# Shaping a nanobody against a copper-binding protein

A methionine on a helix sits at the heart of this site, flanked by more methionines, glutamates and a lysine. The target is a copper-binding protein from Gammaproteobacteria, possibly just one domain of it.

Target sequence: MEGHEGHKMSAVGMPAAKGAVPNKTITVHMMDTMKYNFSNLAGIEEGDIVKFVVMNKGKIPHEFGIGSIEEQVAHRKMMKEMPNMKHEDGSTVSVEPGKSKELIWQFIGDETAQFACNVPGHFEAGMHAEVELH

Starting nanobody sequence: QVQLQESGGGLVQSGGSLRLSCAASRNIDGLELMGWYRQAPGNQRELVASILRSGMTAYVDSVKGRFTISRDIAENTVYLQMNSLNPEDTAVYYCKGDRITADYEDIYWGKGTQVTVSS

Backbone model:
């Protein structure tokens, strides 16, 4: 993995290039029961450009973030120490109740990606999922 | 094993600036989370600013807009640019680095550098 100032890739990919055409679209429902409900996670392969349509079906704010397990641990630690901080990068969307956002991600790198809500307490209550890439 | 060493502290007048450096003995690209903490006499050590491996940064409200955390992977160094300093910023400043893997977490601290802001 090679890093430049301001150009750090995740171990599981990167935000899709501007204008890139997704080859998969997945709907993600975020629930106050601390669950993600995906329309279809099967068959994500190395190199896929996936558009996630992330809908908050609950009454409290939730996040949908993509990363390696290690990246998600680090993100949760930052959030626990600064719970009111807003984070703006291409790997995470924060979605208010009843709202939707899109996240377009190209999967490259490690074979296991984790989806997580890093709002303090939500991951520990079960708000995460993993996918193996082929 | 990562060793962290801070430098750049000193005495500065209110309204002044300092740039702290935290040099690492090994490649910092393996540290998923790094940060600056500070401890004034009689207080607990408190977070000031942090930076994820991705480059995402976060700041406590008291320094937001005045302090900037950054890093230079090629130089294995993390920085804290401190502007518009006031006497309440007086503290020992510590660099912290977290190495996180699927199985374990290692935490590294520097020895600290004193920042004193005179009125």
């Amino acid at each position: 993995m090679e890093g430049h100032e301001g150009h750090k890739m995740s171990a599981v990919g990167m935000p899709a290039a501007k204008g890139a055409v997704p080859n998969k679209t997945i709907t993600v429902h975020m629930m106050d029961t601390m669950k993600y409900n995906f329309s279809n996670l099967a068959g994500i392969e190395e190199g896929d450009i996936v558009k996630f349509v992330v809908m908050n079906k609950g009454k409290i704010p939730h996040e949908f973030g993509i990363g390696s397990i290690e990246e998600q641990v680090a993100h949760r630690k930052m959030m626990k120490e600064m719970p009111n901080m807003k984070h703006e990068d291409g790997s995470t969307v924060s979605v208010e109740p009843g709202k939707s956002k899109e996240l377009i991600w190209q999967f490259i790198g490690d074979e296991t990606a984790q989806f997580a809500c890093n709002v303090p307490g939500h991951f520990e209550a079960g708000m995460h999922a993993e996918v193996e890439l082929h | 094993q990562v060793q962290l060493q801070e430098s750049g502290g000193g005495l500065v007048q209110s309204g002044g600036s300092l740039r702290l450096s935290c040099a690492a003995s090994r490649n910092i690209d393996g540290l998923e989370l790094m940060g600056w903490y500070r401890q004034a006499p009689g207080n607990q050590r408190e977070l000031v600013a942090s930076i994820l491996r991705s480059g995402m940064t976060a700041y406590v409200d008291s320094v937001k807009g005045r302090f900037t955390i950054s890093r230079d992977i090629a130089e294995n160094t993390v920085y804290l640019q401190m502007n518009s300093l006031n006497p309440e910023d007086t503290a020992v400043y510590y660099c912290k680095g977290d190495r996180i893997t699927a199985d374990y977490e290692d935490i590294y601290w520097g020895k600290g550098t004193q920042v004193t802001v005179s009125s």

All structures and outcomes here are computed predictions, untested by experiment. Numbering runs sequentially along each chain rather than following an antibody scheme. Each trial swaps binder residues in the baseline, the best design so far; the residues they touch belong to the target.

## p.Ser50Asn

Q: Ser50, in CDR2, grazes the target's Met78 and Met82. True or false: p.Ser50Asn is predicted to cost some binding.

A: True, predicted binding drops, and the baseline stays. Asn50 gains a hydrogen bond to Glu81, but fitting a larger polar group beside the methionines may cost more than that bond repays.

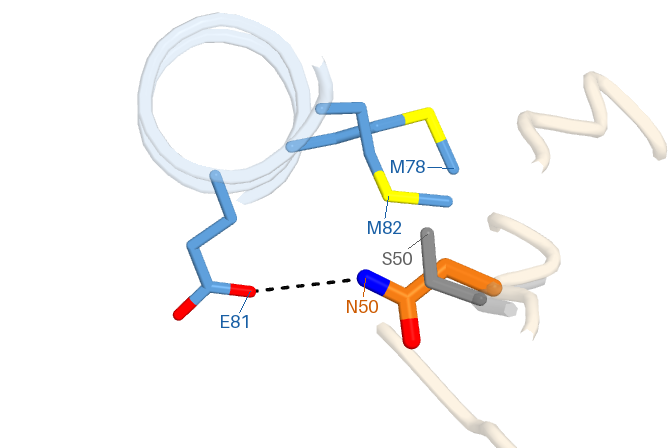
The p.Ser50Asn swap, old side chain gray and new orange, with the target's Met78, Glu81 and Met82 in blue. Dashes in these pictures mark polar contacts in a single prediction; the text goes by what most predictions agree on, which may be fewer bonds.

## p.Ser50Leu + p.Asp98Glu

Q: Ser50 skims those methionines, while Asp98 in CDR3 forms a salt bridge with Lys77. Is this pair a predicted upgrade?

A: No, more of a sidegrade, so neither is kept. Leu50 rests against Met78, Glu81 and Met82, and Glu98 preserves the bridge. The binder's Lys96 no longer crowds the like-charged Lys77, but its Leu33 loses Met78, so gains and losses may cancel.

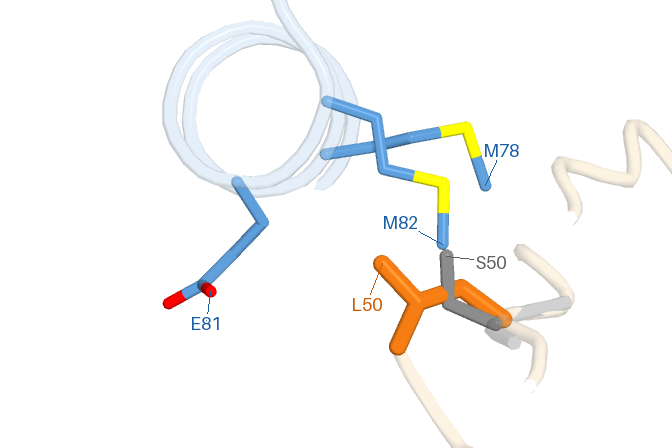
The p.Ser50Leu swap beside the target's Met78, Glu81 and Met82.

## p.Asp29Gln + p.Ala58Tyr

Q: Asp29 in CDR1 brushes Lys8; Ala58 in CDR2 nestles against Met78, Met82 and Met85. What is the expected outcome?

A: Binding is likely greatly impaired, and the baseline stands. The binder can no longer be placed reliably. Tyrosine may be too bulky for the methionine cluster, though either swap could be responsible.

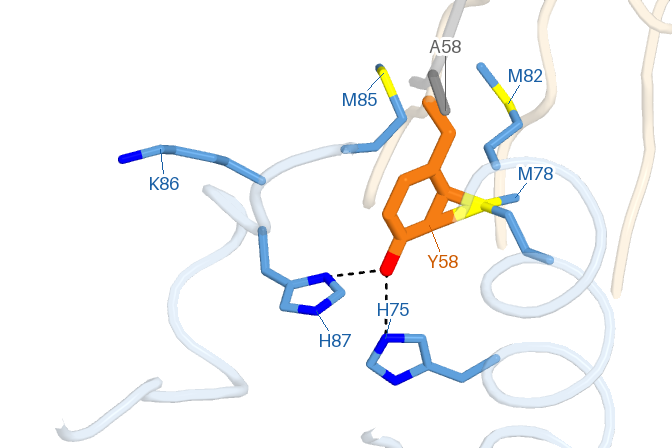
The p.Ala58Tyr swap among target residues including Met78, Met82 and Met85.

## p.Ile51Leu

Q: Ile51 in CDR2 has only marginal contact with Met78. Does p.Ile51Leu improve or worsen predicted binding?

A: Neither; it looks neutral and is set aside. Leucine, similar in size and greasiness, stays equally marginal.

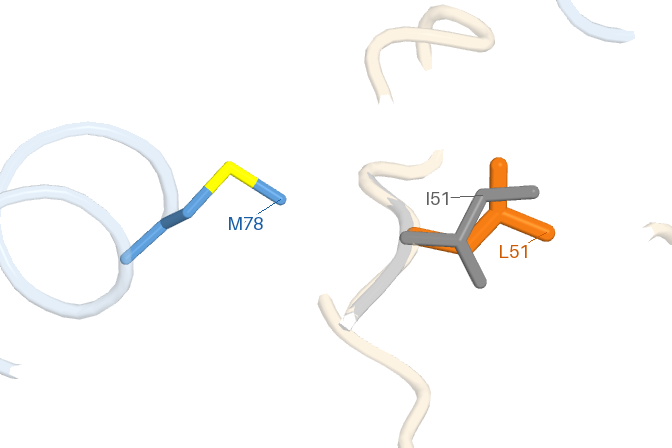
The p.Ile51Leu swap near the target's Met78.

## p.Ile100Phe

Q: Ile100 in CDR3 lies against Glu70, Val73 and Ala74. True or false: p.Ile100Phe would weaken modelled binding.

A: True, so isoleucine stays. The docked arrangement becomes uncertain. A rigid ring probably fits this helical surface less well than a compact, branched chain.

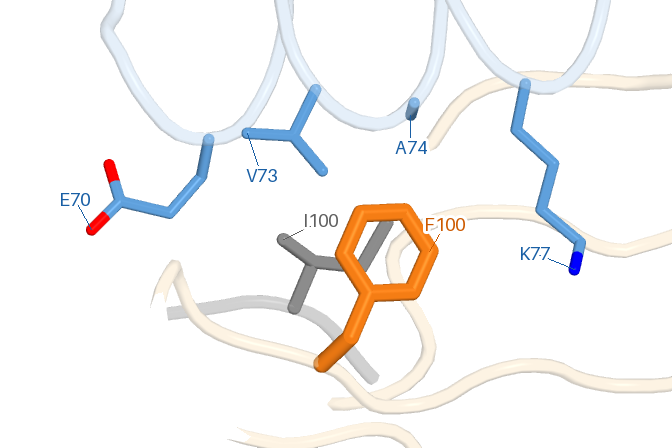
The p.Ile100Phe swap with the target's Glu70, Val73, Ala74 and Lys77.

## p.Glu32Asp

Q: Glu32 in CDR1 leans on the target's Glu70. Is p.Glu32Asp a predicted upgrade?

A: No, a large downgrade, and it is discarded. No dependable binding arrangement emerges. The shorter chain may give up packing while holding its negative charge awkwardly near the acidic target.

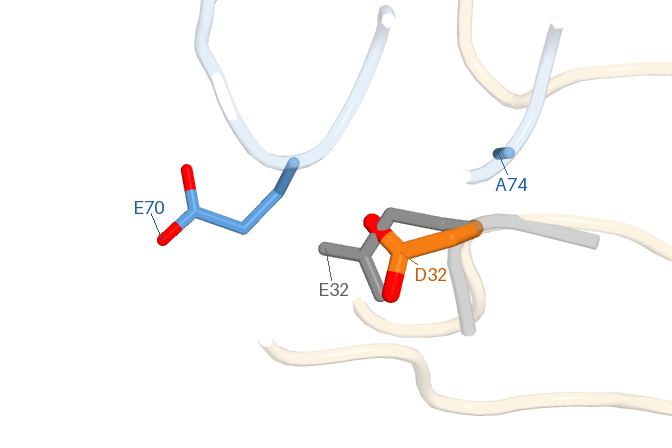
The p.Glu32Asp swap beside the target's Glu70 and Ala74.

## p.Glu32Ser

Q: With Glu32 still resting on Glu70, what is expected of p.Glu32Ser?

A: Binding is likely comparable, leaving the baseline unchanged. Ser32 just grazes Ala74, while the binder's Ser54 picks up contact with Met9. Shedding the charge may offset the lost packing.

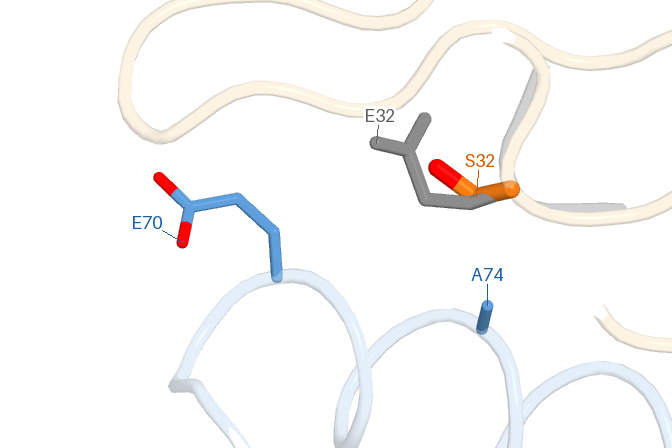
The p.Glu32Ser swap beside the target's Glu70 and Ala74.

## p.Ser54Thr + p.Ile107Thr

Q: Ser54 in CDR2 lightly touches Lys8 and Asp89; Ile107 in CDR3 skims Lys77. Does the pair improve or worsen predicted binding?

A: It improves it, and both swaps enter the baseline. Thr54 forms a backbone-to-backbone hydrogen bond with Lys8 and packs against Ser10 and Glu71. The binder's Arg53 also settles onto Glu71, while Thr107 stays peripheral. The contacts suggest that threonine's extra methyl helps seat CDR2, but neither swap is tested alone.

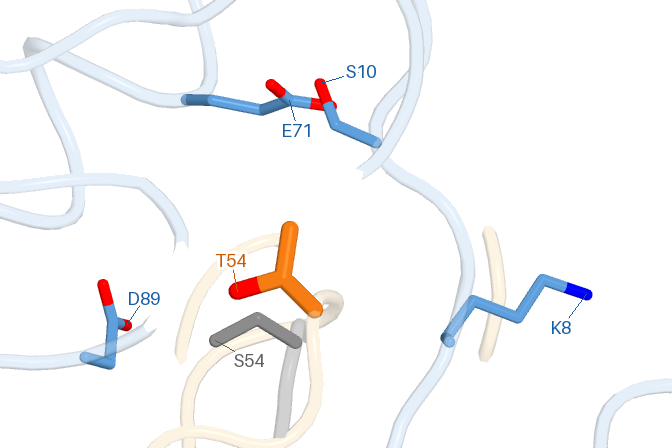
The p.Ser54Thr swap with the target's Lys8, Ser10, Glu71 and Asp89.

## p.Leu33Gly

Q: Leu33 in CDR1 presses on Lys77 and Met78. True or false: p.Leu33Gly is expected to cost binding.

A: True, and heavily, so leucine stays. Gly33 makes no stable contact, and the binder's Arg53 loses its packing on Glu71. Removing the side chain probably leaves a central hydrophobic gap and may loosen the loop.

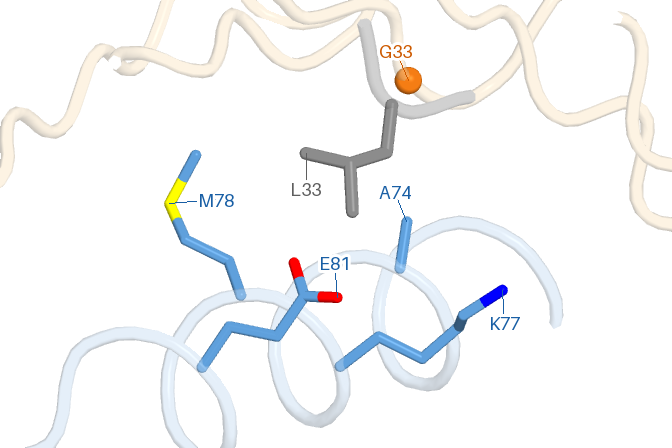
The p.Leu33Gly swap facing the target's Ala74, Lys77, Met78 and Glu81.

## p.Glu32Leu

Q: In the current baseline, Glu32 only brushes Glu70 and Ala74. Is p.Glu32Leu a predicted upgrade?

A: Yes, and it joins the baseline. Leu32 packs against Glu70, although the binder's Arg53 loses both its packing and its salt bridge with Glu71. Leucine plausibly covers the hydrocarbon part of Glu70 without repelling its charge.

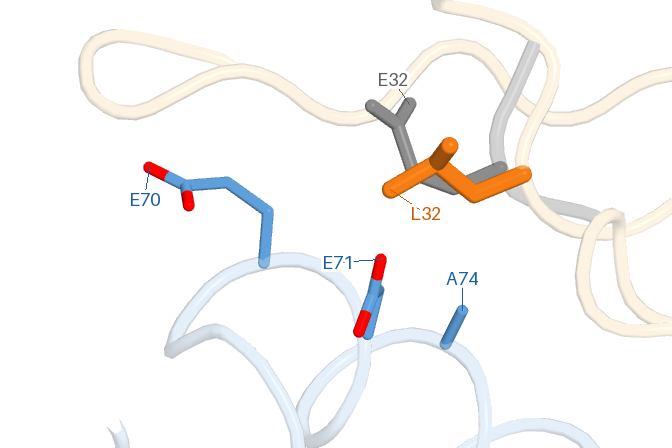
The p.Glu32Leu swap with the target's Glu70, Glu71 and Ala74.

## p.Leu32Phe + p.Lys96Phe

Q: Leu32 sits on Glu70, and Lys96 in CDR3 now forms a salt bridge with Glu81. What outcome is expected?

A: Binding is likely impaired, and neither swap is kept. Phe32 reaches Glu70 and Glu71, but Phe96 finds no lasting partner. The binder's Arg53 gains packing and a backbone hydrogen bond with Lys8, and its Thr54 hydrogen-bonds to Asp89, yet its Ala102 loses a backbone hydrogen bond to Glu70. That loss and the missing bridge may outweigh the gains; the swaps cannot be judged separately.

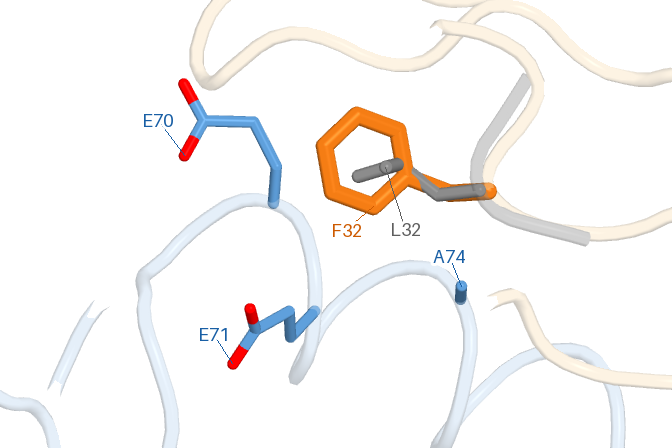
The p.Leu32Phe swap with the target's Glu70, Glu71 and Ala74.

## p.Tyr59Gly

Q: Tyr59 in CDR2 scarcely meets Met82. Does p.Tyr59Gly improve or worsen modelled binding?

A: Neither, so the baseline holds. Gly59 skims Met82 and Met85, and the binder's Leu32 adds contact with Ala74. The ring apparently contributes little to the interface.

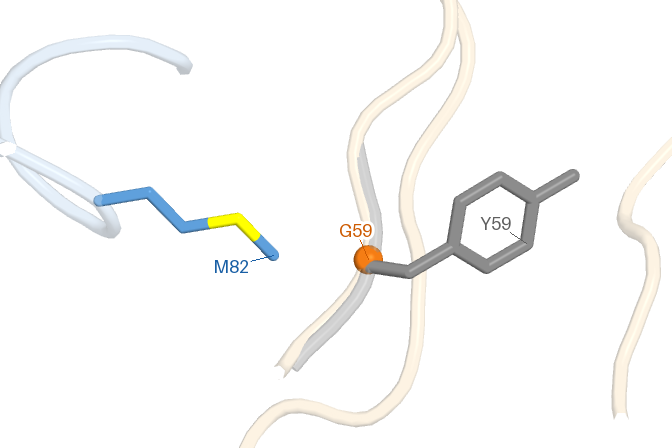
The p.Tyr59Gly swap near the target's Met82.

## p.Met56Gly

Q: Met56 in CDR2 lies among His75, Met78, His87 and Asp89. True or false: p.Met56Gly would reduce predicted binding.

A: False; predicted binding is retained, though the swap is not adopted. The packing disappears, but the backbone of Gly56 hydrogen-bonds to Asp89, which may compensate.

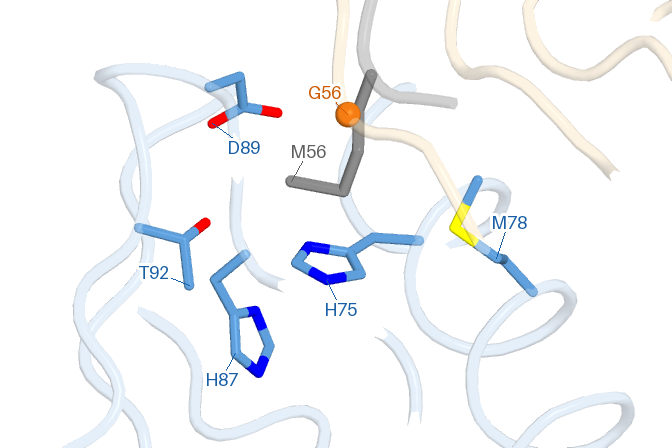
The p.Met56Gly swap among target residues including His75, Met78, His87 and Asp89.

## p.Ile51Phe + p.Glu105Gln

Q: Ile51 grazes Met78, and Glu105 in CDR3 forms a salt bridge with Lys77. Is this pair a predicted upgrade?

A: No, a downgrade, and both are dropped. Phe51 remains marginal, and Gln105 offers Lys77 only a hydrogen bond. The binder's Leu32 gains packing on Glu71, and its Ser50 on Met78. Losing the charge pairing is a plausible cause, but the bulkier Phe51 could also matter.

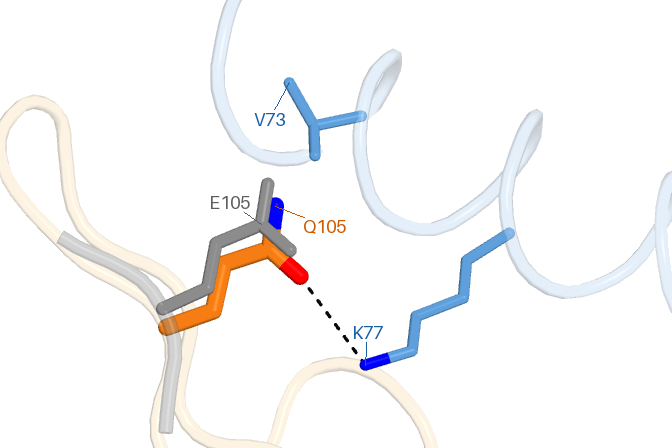
The p.Glu105Gln swap beside the target's Val73 and Lys77.

## p.Ser50Gly

Q: Ser50 makes light contact with Met78 and Met82. What is expected of p.Ser50Gly?

A: Binding is likely impaired, so serine stays. Gly50 skims the same methionines, and the contacts do not explain the decline.

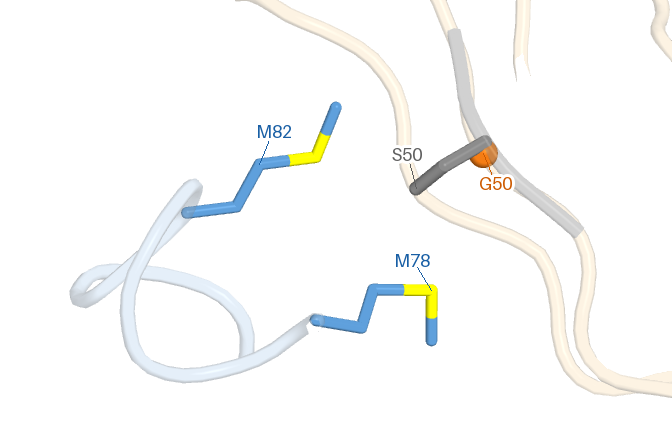
The p.Ser50Gly swap near the target's Met78 and Met82.

## p.Tyr59Met

Q: Tyr59 lies at the fringe of Met82. Does p.Tyr59Met improve or worsen computed binding?

A: Neither, and it is not carried forward. Met59 is just as peripheral, and the binder's Leu32 again gains Ala74. As with glycine, side-chain identity seems to matter little here.

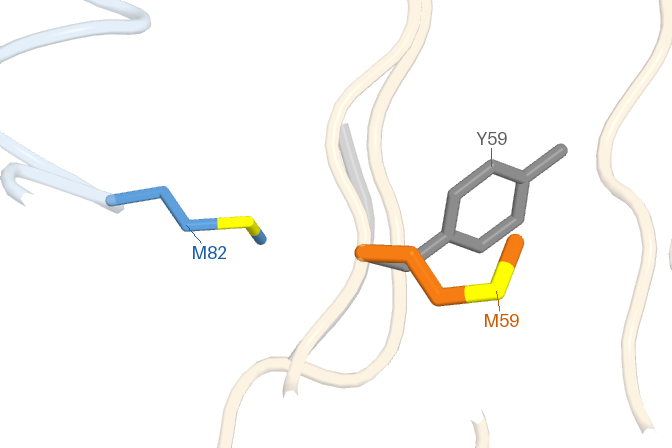
The p.Tyr59Met swap near the target's Met82.

## p.Ala58Gly

Q: Ala58 tucks against Met78, Met82 and Met85. True or false: p.Ala58Gly is predicted to cost binding.

A: False; predicted binding holds, and the baseline is unchanged. Gly58 only brushes those methionines, suggesting that being small matters more here than the methyl's packing.

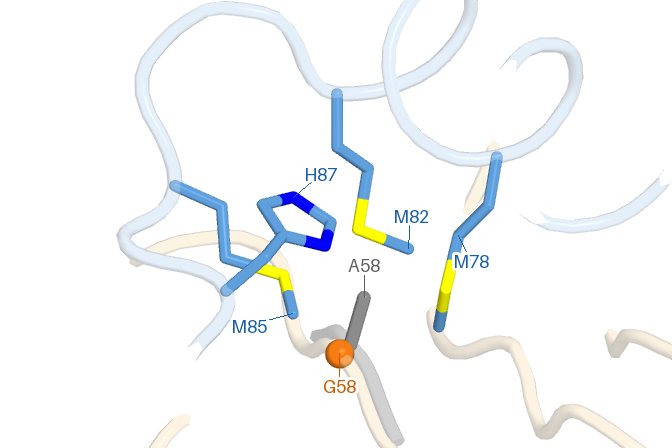
The p.Ala58Gly swap with the target's Met78, Met82, Met85 and His87.

## p.Leu32Gly + p.Ser50Ile

Q: Leu32 rests on Glu70, while Ser50 grazes Met78 and Met82. Is this pair a predicted upgrade?

A: No, a downgrade, so the baseline stays. Gly32 merely skims Ala74, and Ile50 packs against Met78, Glu81 and Met82. The binder's Arg53 regains its bridge to Glu71, but its Leu33 loses Met78, as it did alongside Leu50. Bulk at position 50 may displace Leu33, though the loss of Leu32 could equally explain the result.

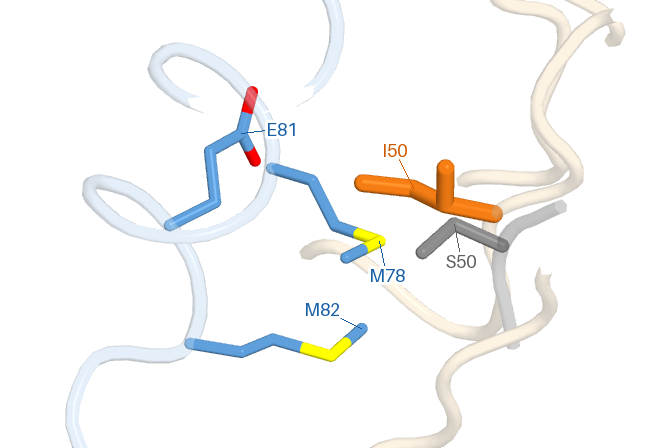
The p.Ser50Ile swap beside the target's Met78, Glu81 and Met82.

## What this target wants

The best design carries p.Glu32Leu + p.Ser54Thr + p.Ile107Thr. It is predicted to bind far better than the starting nanobody, with moderate confidence in the modelled interface.

Final sequence: QVQLQESGGGLVQSGGSLRLSCAASRNIDGLLLMGWYRQAPGNQRELVASILRTGMTAYVDSVKGRFTISRDIAENTVYLQMNSLNPEDTAVYYCKGDRITADYEDTYWGKGTQVTVSS

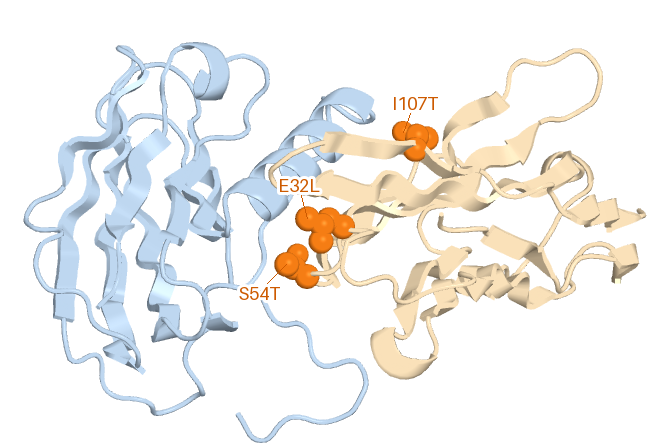
The final complex, target pale blue and binder pale orange, with side chains that differ from the start as orange spheres.

The predictions favor aliphatic side chains along the target's helical face: binder Leu33 over Lys77 and Met78, Ile100 over Glu70, Val73 and Ala74, and Leu32 against Glu70. They also favor binder Thr54 beside Ser10 and Glu71, with the caveat that it arrives together with Thr107.

The favored design pairs opposite charges, with binder Asp98 and Glu105 at the target's Lys77 and binder Lys96 at Glu81, though no trial isolates these bridges. The binder's Tyr37, Leu47, Leu52 and Ala102 also hold contacts but are never varied.

Near the target's methionines, the predictions favor serine at binder position 50 and a small residue at 58. Position 59 is permissive, 56 tolerates glycine, and 51 accepts leucine. The choices to avoid are aspartate at 32, glycine at 33, asparagine or glycine at 50, phenylalanine at 100 and, less certainly, tyrosine at 58.